A helical minibinder against adenosylcobinamide kinase

The starting design is a 74-residue helical minibinder that lays its second helix across adenosylcobinamide kinase from Clostridium, with its third helix adding contacts alongside. All structures and binding outcomes here are computed rather than measured.

Target sequence: MNYLIIGGSKSGKSEVGEKLALALNNDKVIYIATMKPYDEEDKRRIAIHIKNREGLRFITIEKHNKLHEIIDKIDVSDTVLIDSITSLLTNEMFINNKIIFNPSETILNGLKQIILKAKNVIIVSDYIFNDAIKYDEITENYKRELGKINKELAKLCDKVIECSFGNIKYHKEN

Starting binder: MTVDEEEEMILESAERAARYGLSELFRGFLHFLRDIRDELRTASPGERAELRRRAAEGVRLFKRAIERAERAAR

In silico complex, binder last:
């Protein structure tokens, strides 16, 4: 069973994803953490998240990009939680001191492989809320690539869940 | 403008961009600039020229993104 959870900042989407993943599996959940730390505050945030998961059935894999490289670490019986697509997209755009404008297909290829292999996949993503304003070319490209990824994930997933400040809405239930 | 002042301006802009869901994009720019800075420490003369061109392009794109985000905040 594959789930897409979409929400804005501070919407509770990560907590929803964690609870869902634990409910789908009584064994261990593979947690794919995509955030790349920039400074000591980021490292502290990551450490807090890891500590909070220690009392739960999570195995954390820190993988900032190229998710296809960890397929061999996933079993067909596993539940996988990926948090988050927004960090993953950013990390694929800014890699090896280059700016990659069209990383969405590479990202989707890796995600499709995980979806095909694992028993359950929960994917946490953001949306950028601002349809009325035209931004510069790289920001518009970023919005377009995130939109493309979210649209394709909504097709690939069995359920789509929207989180809004602790409220949950199901948009797709198969 | 000094390196410290430029970094502070970038951080302030990243905080403003968070209102519009762009904070991850600006973090990507910060990683990009830092990676180039770190590579410049050991780069050959030919590599330095290429790295500086990439940094200049990234700064140009980032400043433009900041300008548009600040207009949207008003």
């Amino acid at each position: 069973m594959n789930y897409l959870i979409i929400g804005g900042s501070k919407s509770g989407k990560s907590e929803v994803g964690e609870k869902l993943a634990l409910a789908l599996n009584n064994d261990k959940v593979i947690y794919i953490a995509t955030m790349k730390p920039y400074d000591e505050e980021d490292k502290r945030r990551i450490a807090i998240h890891i500590k909070n998961r220690e009392g739960l059935r999570f195995i954390t894999i820190e993988k900032h990009n190229k998710l296809h490289e960890i397929i061999d670490k996933i079993d067909v019986s596993d539940t996988v939680l990926i948090d988050s697509i927004t960090s993953l997209l950013t990390n694929e755009m800014f890699i090896n001191n280059k700016i990659i404008f069209n990383p969405s297909e590479t990202i989707l290829n890796g995600l499709k492989q995980i979806i095909l292999k694992a028993k359950n996949v929960i994917i946490v993503s953001d949306y950028i809320f601002n349809d009325a304003i035209k931004y510069d070319e790289i920001t518009e490209n970023y919005k377009r690539e995130l939109g493309k990824i979210n649209k394709e994930l909504a097709k690939l997933c069995d359920k789509v869940i929207e989180c809004s400040f602790g409220n949950i809405k199901y948009h797709k239930e198969n | 403008m000094t390196v410290d002042e430029e970094e502070e301006m970038i951080l302030e802009s990243a905080e403003r961009a968070a209102r519009y869901g762009l904070s991850e994009l600006f973090r990507g720019f910060l990683h990009f600039l830092r990676d180039i800075r770190d590579e410049l420490r050991t780069a050959s003369p030919g590599e330095r020229a290429e790295l500086r061109r990439r940094a200049a392009e990234g700064v140009r794109l980032f400043k433009r993104a900041i300008e548009r985000a600040e207009r949207a905040a008003r």

On helix 2, the binder's L22, L25, F29 and F32 cover a largely hydrophobic surface that includes target F94, I99, Y135, I138 and Y142. Binder E24 hydrogen-bonds to target S87, while binder R27 and D35 form salt bridges with target D42 and K36, respectively. Each design below is built on the current lead, initially this starting sequence, and compared with it.

The first design changes E to M at position 7 and L to H at position 61. It seems that these mutations are inconsequential for predicted binding. Binder E7, on helix 1, only grazes target Y38, and methionine finds no lasting partner. On helix 3, histidine rests against target D136 and I138, where leucine makes only glancing contact. Neither original side chain appears to contribute much here, and the lead is unchanged.

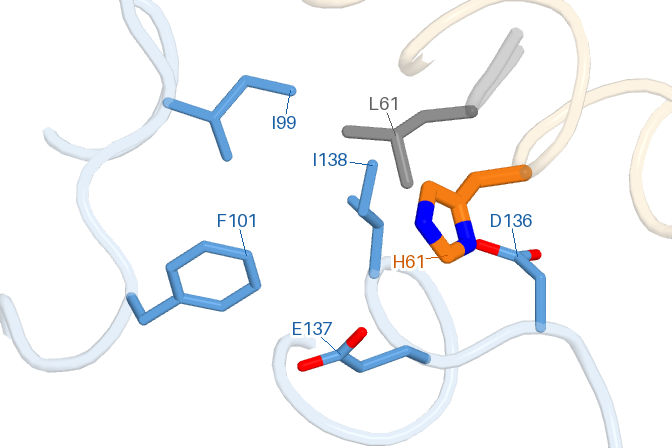
L to H at binder position 61, with the old side chain gray, the new one orange, and target I99, F101, D136, E137 and I138 blue. The close-ups each come from a single predicted structure, whose polar contacts are dashed; the discussion ignores those that don't recur across predictions.

Next come Y to F at position 20 and L to F at position 25. Predicted binding after these mutations is much weaker, and the binder cannot be placed reliably. Binder Y20, on helix 1, merely brushes target Y135, whereas binder L25 nestles among target F94, T139 and Y142. Phenylalanine is still hydrophobic, but its flat ring may fit that spot less well than a branched leucine. The pair is dropped.

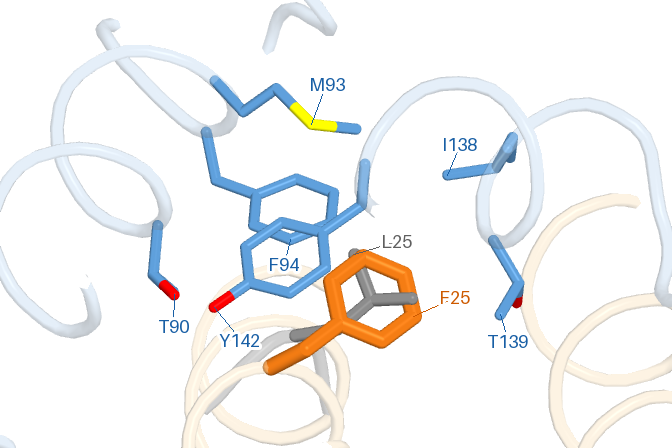
L to F at binder position 25, among target M93, F94, T139 and Y142.

Another design has L to Y at position 22 and G to V at position 28, both on helix 2. Modelled affinity is sharply reduced, with no dependable pose, so the lead stands. Binder L22 lies against target Y135 and T139, and binder G28 just reaches target T90 and F94. Both replacements add bulk facing the target and could hold the helix away from it.

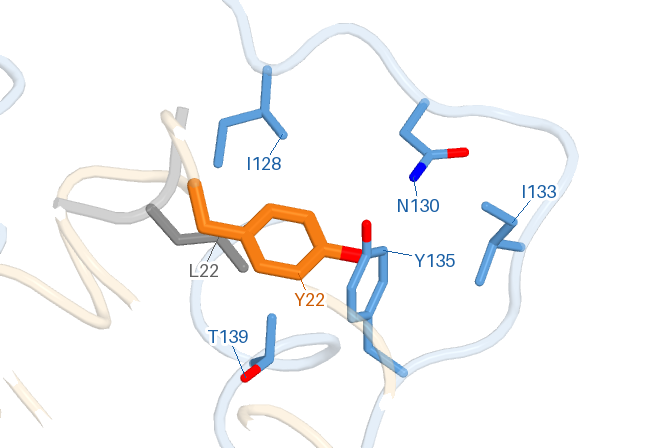
L to Y at binder position 22, superimposed on the lead's pose near target I133, Y135 and T139.

E to Q at position 7 is then paired with L to F at position 25. This combination seems strongly unfavorable to predicted binding and is discarded. The complex is again poorly defined. Since binder E7 hardly engages target Y38, and phenylalanine has now fared badly with two different partners, suspicion falls on disturbed packing around target F94 and Y142.

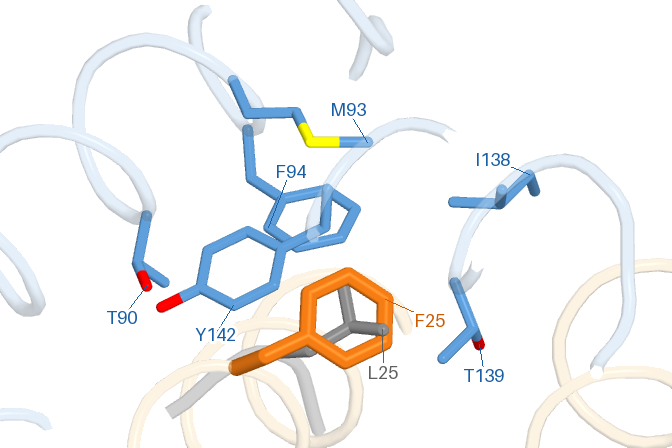
L to F at binder position 25, with target T90, F94, I138 and Y142 nearby.

The next design takes L to Y at position 25 and D to E at position 35. Binding is predicted to be weaker, and the lead stays. Tyrosine keeps leucine's neighbors and adds hydrogen bonds to target T139, but binder L22, E24 and L30 each lose a packing contact. Farther along helix 2, glutamate retains the negative charge yet gives up the salt bridge to target K36, suggesting that reach matters there too. Either mutation could be responsible.

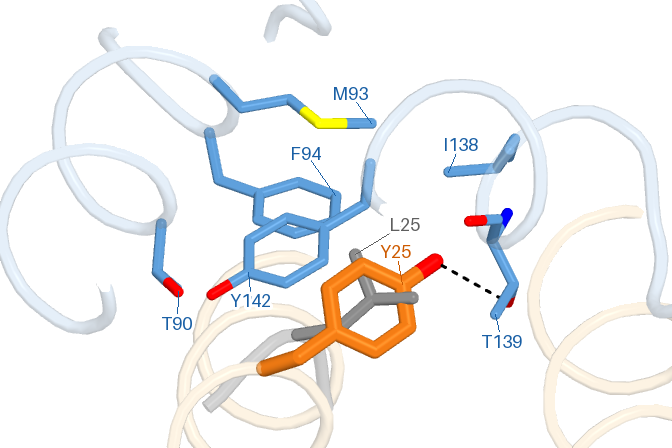
L to Y at binder position 25, beside target F94, T139 and Y142.

With G to L at position 28 and R to L at position 68, computed affinity is essentially unchanged. The binder adopts a different pose, however, and neither leucine holds a consistent contact. In the lead, R68 on helix 3 leans on target Y135 and D136, and G28 sits close to target F94. Because the binder moves, the tie does not show that leucine fits at position 28 in the original arrangement. Neither mutation is kept.

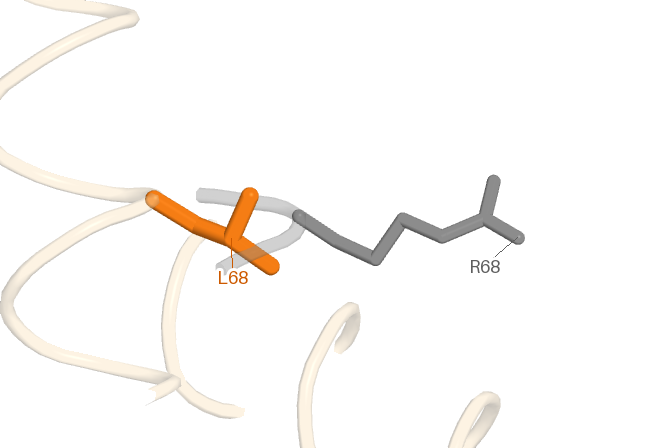
R to L at binder position 68, with the old binder overlaid on the new pose and no target residue near enough to draw.

Now L to T at position 25 joins G to F at position 28. In the current lead these look very unfavorable to predicted binding and are set aside. No trustworthy pose emerges. Threonine offers less hydrophobic surface than leucine to target F94 and Y142 and is less suited to a helix, while a ring in place of glycine may crowd target T90 and F94.

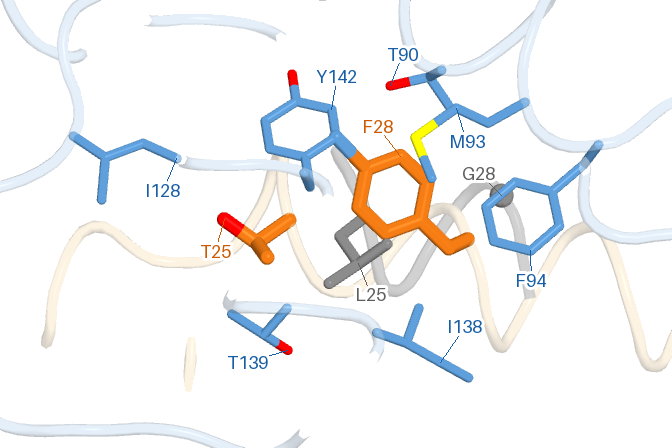
L to T at binder position 25 and G to F at position 28, near target T90, F94, T139 and Y142.

After D to F at position 35 and R to Y at position 54, binding is expected to be weaker, so the lead remains. The binder's placement is uncertain. Removing R54 from helix 3 takes a positive charge away from target K98, which might be welcome, but phenylalanine cannot replace aspartate's salt bridge to target K36. That loss is a plausible cause.

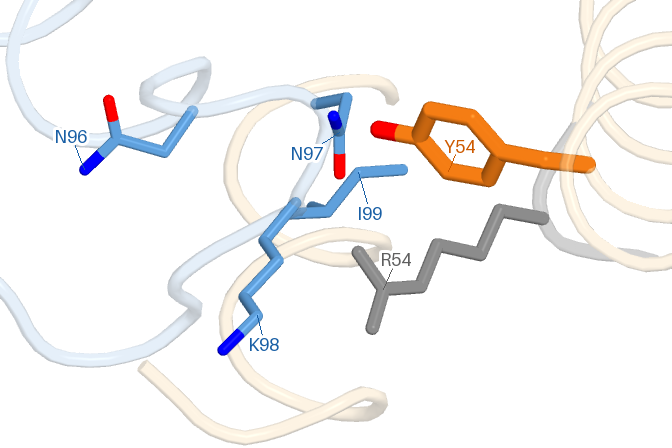
R to Y at binder position 54, superimposed on the lead's pose beside target N96, N97, K98 and I99.

The following design carries E to Q at position 39 and A to E at position 65. Predicted affinity for the target is improved. On helix 2, glutamine preserves the hydrogen bond to target N97 while shedding a charge. On helix 3, alanine only skims target D136, I138 and T139, whereas the new glutamate residue makes a backbone hydrogen bond with D136. Binder L25 also gains target M93, although binder F29 loses target I138. The credit cannot be divided, and both mutations enter the current lead.

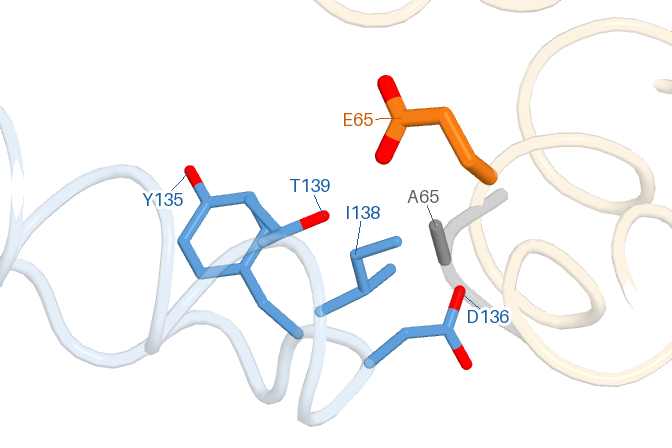
A to E at binder position 65, next to target Y135, D136, I138 and T139.

Into this lead go E to Q at position 24 and F to E at position 32. They seem highly unfavorable to predicted binding and are not retained. There is no reliable structure to inspect. In the lead, E24 meets target T86 and S87, and F32 lies among target F94, N97, K98 and I99. Glutamine may be a poorer hydrogen-bond acceptor for the serine, and putting a carboxylate where the ring covers hydrophobic surface is probably costly.

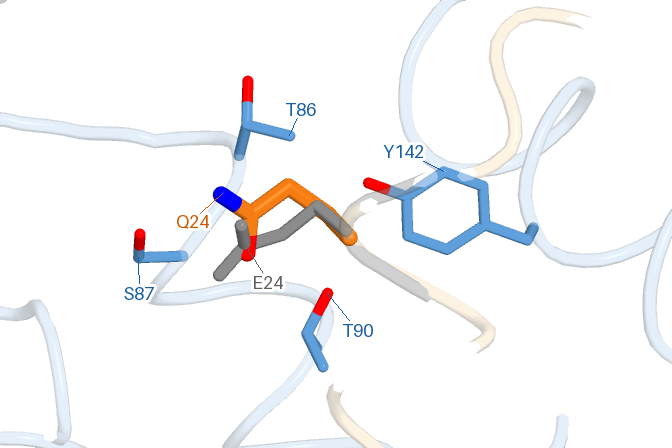
E to Q at binder position 24, with target T86, S87, T90 and Y142.

Next are R to D at position 27 and R to K at position 54. Modelled binding is about the same, leaving the lead in place. Aspartate abandons the salt bridge to target D42, and lysine stays against target N97 but no longer sits by target K98. Elsewhere, binder F26 and L61 pick up target Y135 and I99 as some contacts with target Y38 disappear. The bridge therefore looks dispensable, or at least replaceable by other contacts.

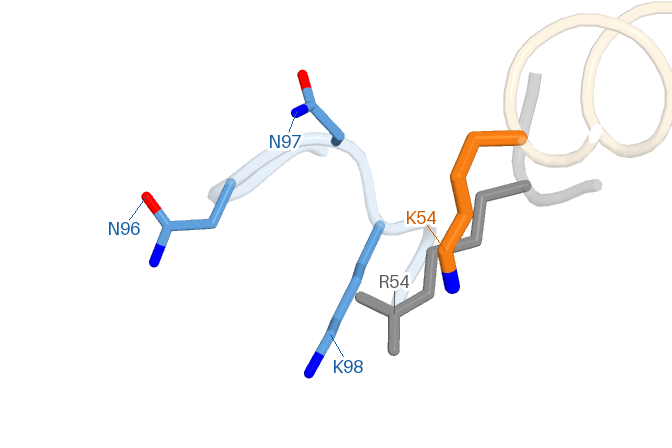
R to K at binder position 54, alongside target N96, N97 and K98.

For L to K at position 25 with L to V at position 61, predicted affinity is greatly reduced. The pose is unresolved and the design is dropped. In the lead, L25 touches target M93, F94, T139 and Y142, surroundings likely to penalize a charged lysine. Binder L61 by now rests on target F101 and I138, which the shorter valine may struggle to reach.

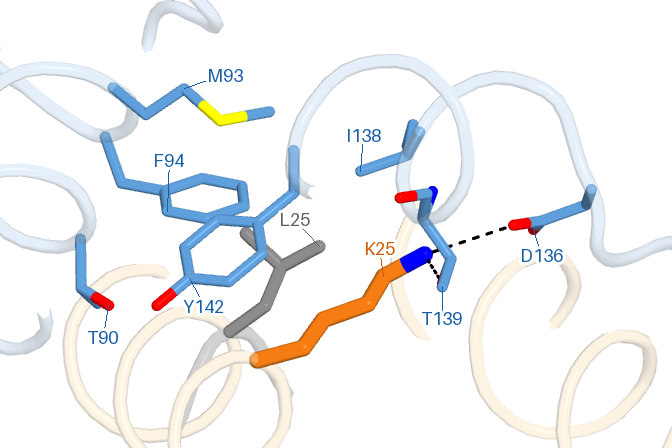
L to K at binder position 25, among target M93, F94, T139 and Y142.

G to W at position 28 is then combined with L to H at position 61. The pair appears very unfavorable to predicted binding and is left behind. No convincing arrangement is found. Histidine brings polarity toward target F101 and I138, though it is tolerated in the first design, on a different lead. The likelier problem is tryptophan's bulk where only glycine faces target T90 and F94.

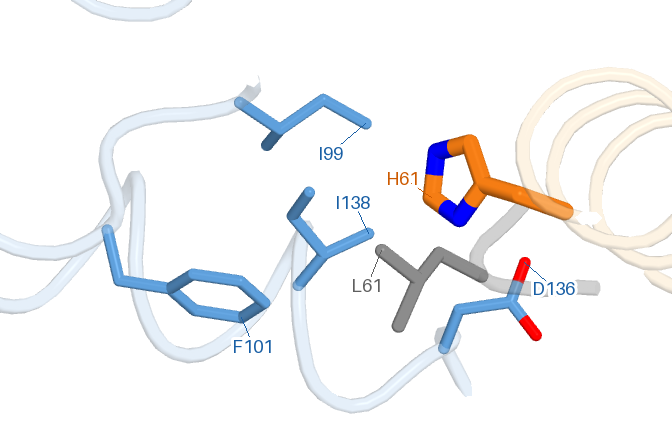
L to H at binder position 61, superimposed on the lead's pose near target I99, F101, D136 and I138.

Another design changes F to Y at position 32 and R to V at position 68. Predicted binding after these mutations is much stronger, and it becomes the current lead. Tyrosine keeps the ring's contacts with target F94, N97, K98 and I99, and its hydroxyl may suit this partly polar loop. Valine trades arginine's hydrogen bond to the backbone of target K134 for packing against target Y135 and D136. Binder F29 regains target I138 and binder F62 reaches target I99, although a few other contacts lapse. Better seating of both helices could explain the gain, but neither mutation is tested alone.

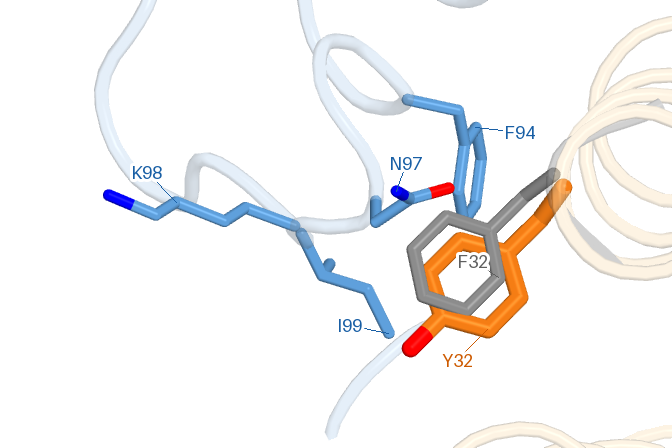
F to Y at binder position 32, beside target F94, N97, K98 and I99.

With R to L at position 27 and D to A at position 35, computed affinity is sharply reduced, and neither is kept. Leucine settles against target Y38 and alanine against target N96, but the salt bridges to target D42 and K36 are both gone, as is the newly gained packing of binder F29 and F62. Since an earlier design tolerates losing the D42 bridge, the K36 bridge is probably the more important loss.

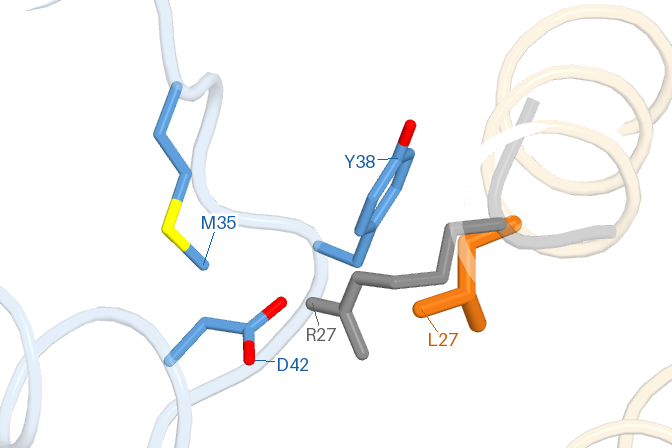
R to L at binder position 27, near target M35, Y38 and D42.

The best design overall carries F to Y at position 32, E to Q at position 39, A to E at position 65 and R to V at position 68. It is predicted to bind far better than the start, with a confidently modelled interface.

Final binder: MTVDEEEEMILESAERAARYGLSELFRGFLHYLRDIRDQLRTASPGERAELRRRAAEGVRLFKREIEVAERAAR

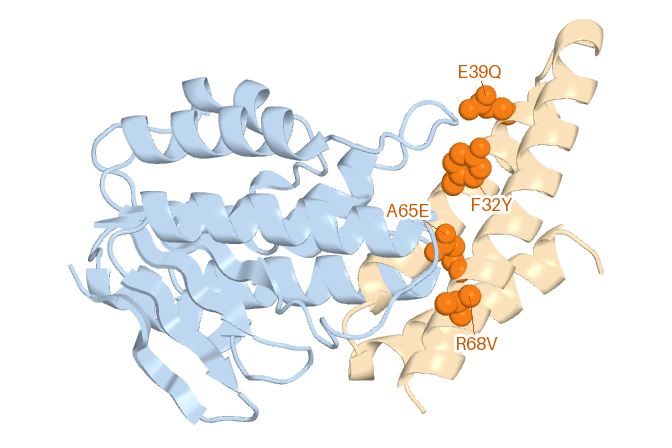
The final complex, with the target pale blue, the binder pale orange, and side chains that differ from the start as orange spheres.

Against this target, the predictions favor a closely fitted hydrophobic face on helix 2: leucine at position 25 against target F94, T139 and Y142, flanked by binder L22 and F29, and an aromatic ring at position 32. They favor keeping glycine at 28 to preserve the pose, glutamate at 24 for target S87, aspartate at 35 for target K36, and a hydrogen-bonding residue such as glutamine at 39 for target N97. Binder L30, H31 and R34 hold target Y38, though they are never varied.

On helix 3, the favored design has a compact valine at 68 against target Y135, and a glutamate at 65 that hydrogen-bonds to the backbone of target E137, I138 and T139 despite the nearby negative charge of target D136. Since all mutations come in pairs, single-position preferences remain inferences. With that caution, the predictions argue against replacing binder L25 with an aromatic, polar or charged residue, adding bulk at 28, putting an acid at 32, or breaking the salt bridge made by binder D35.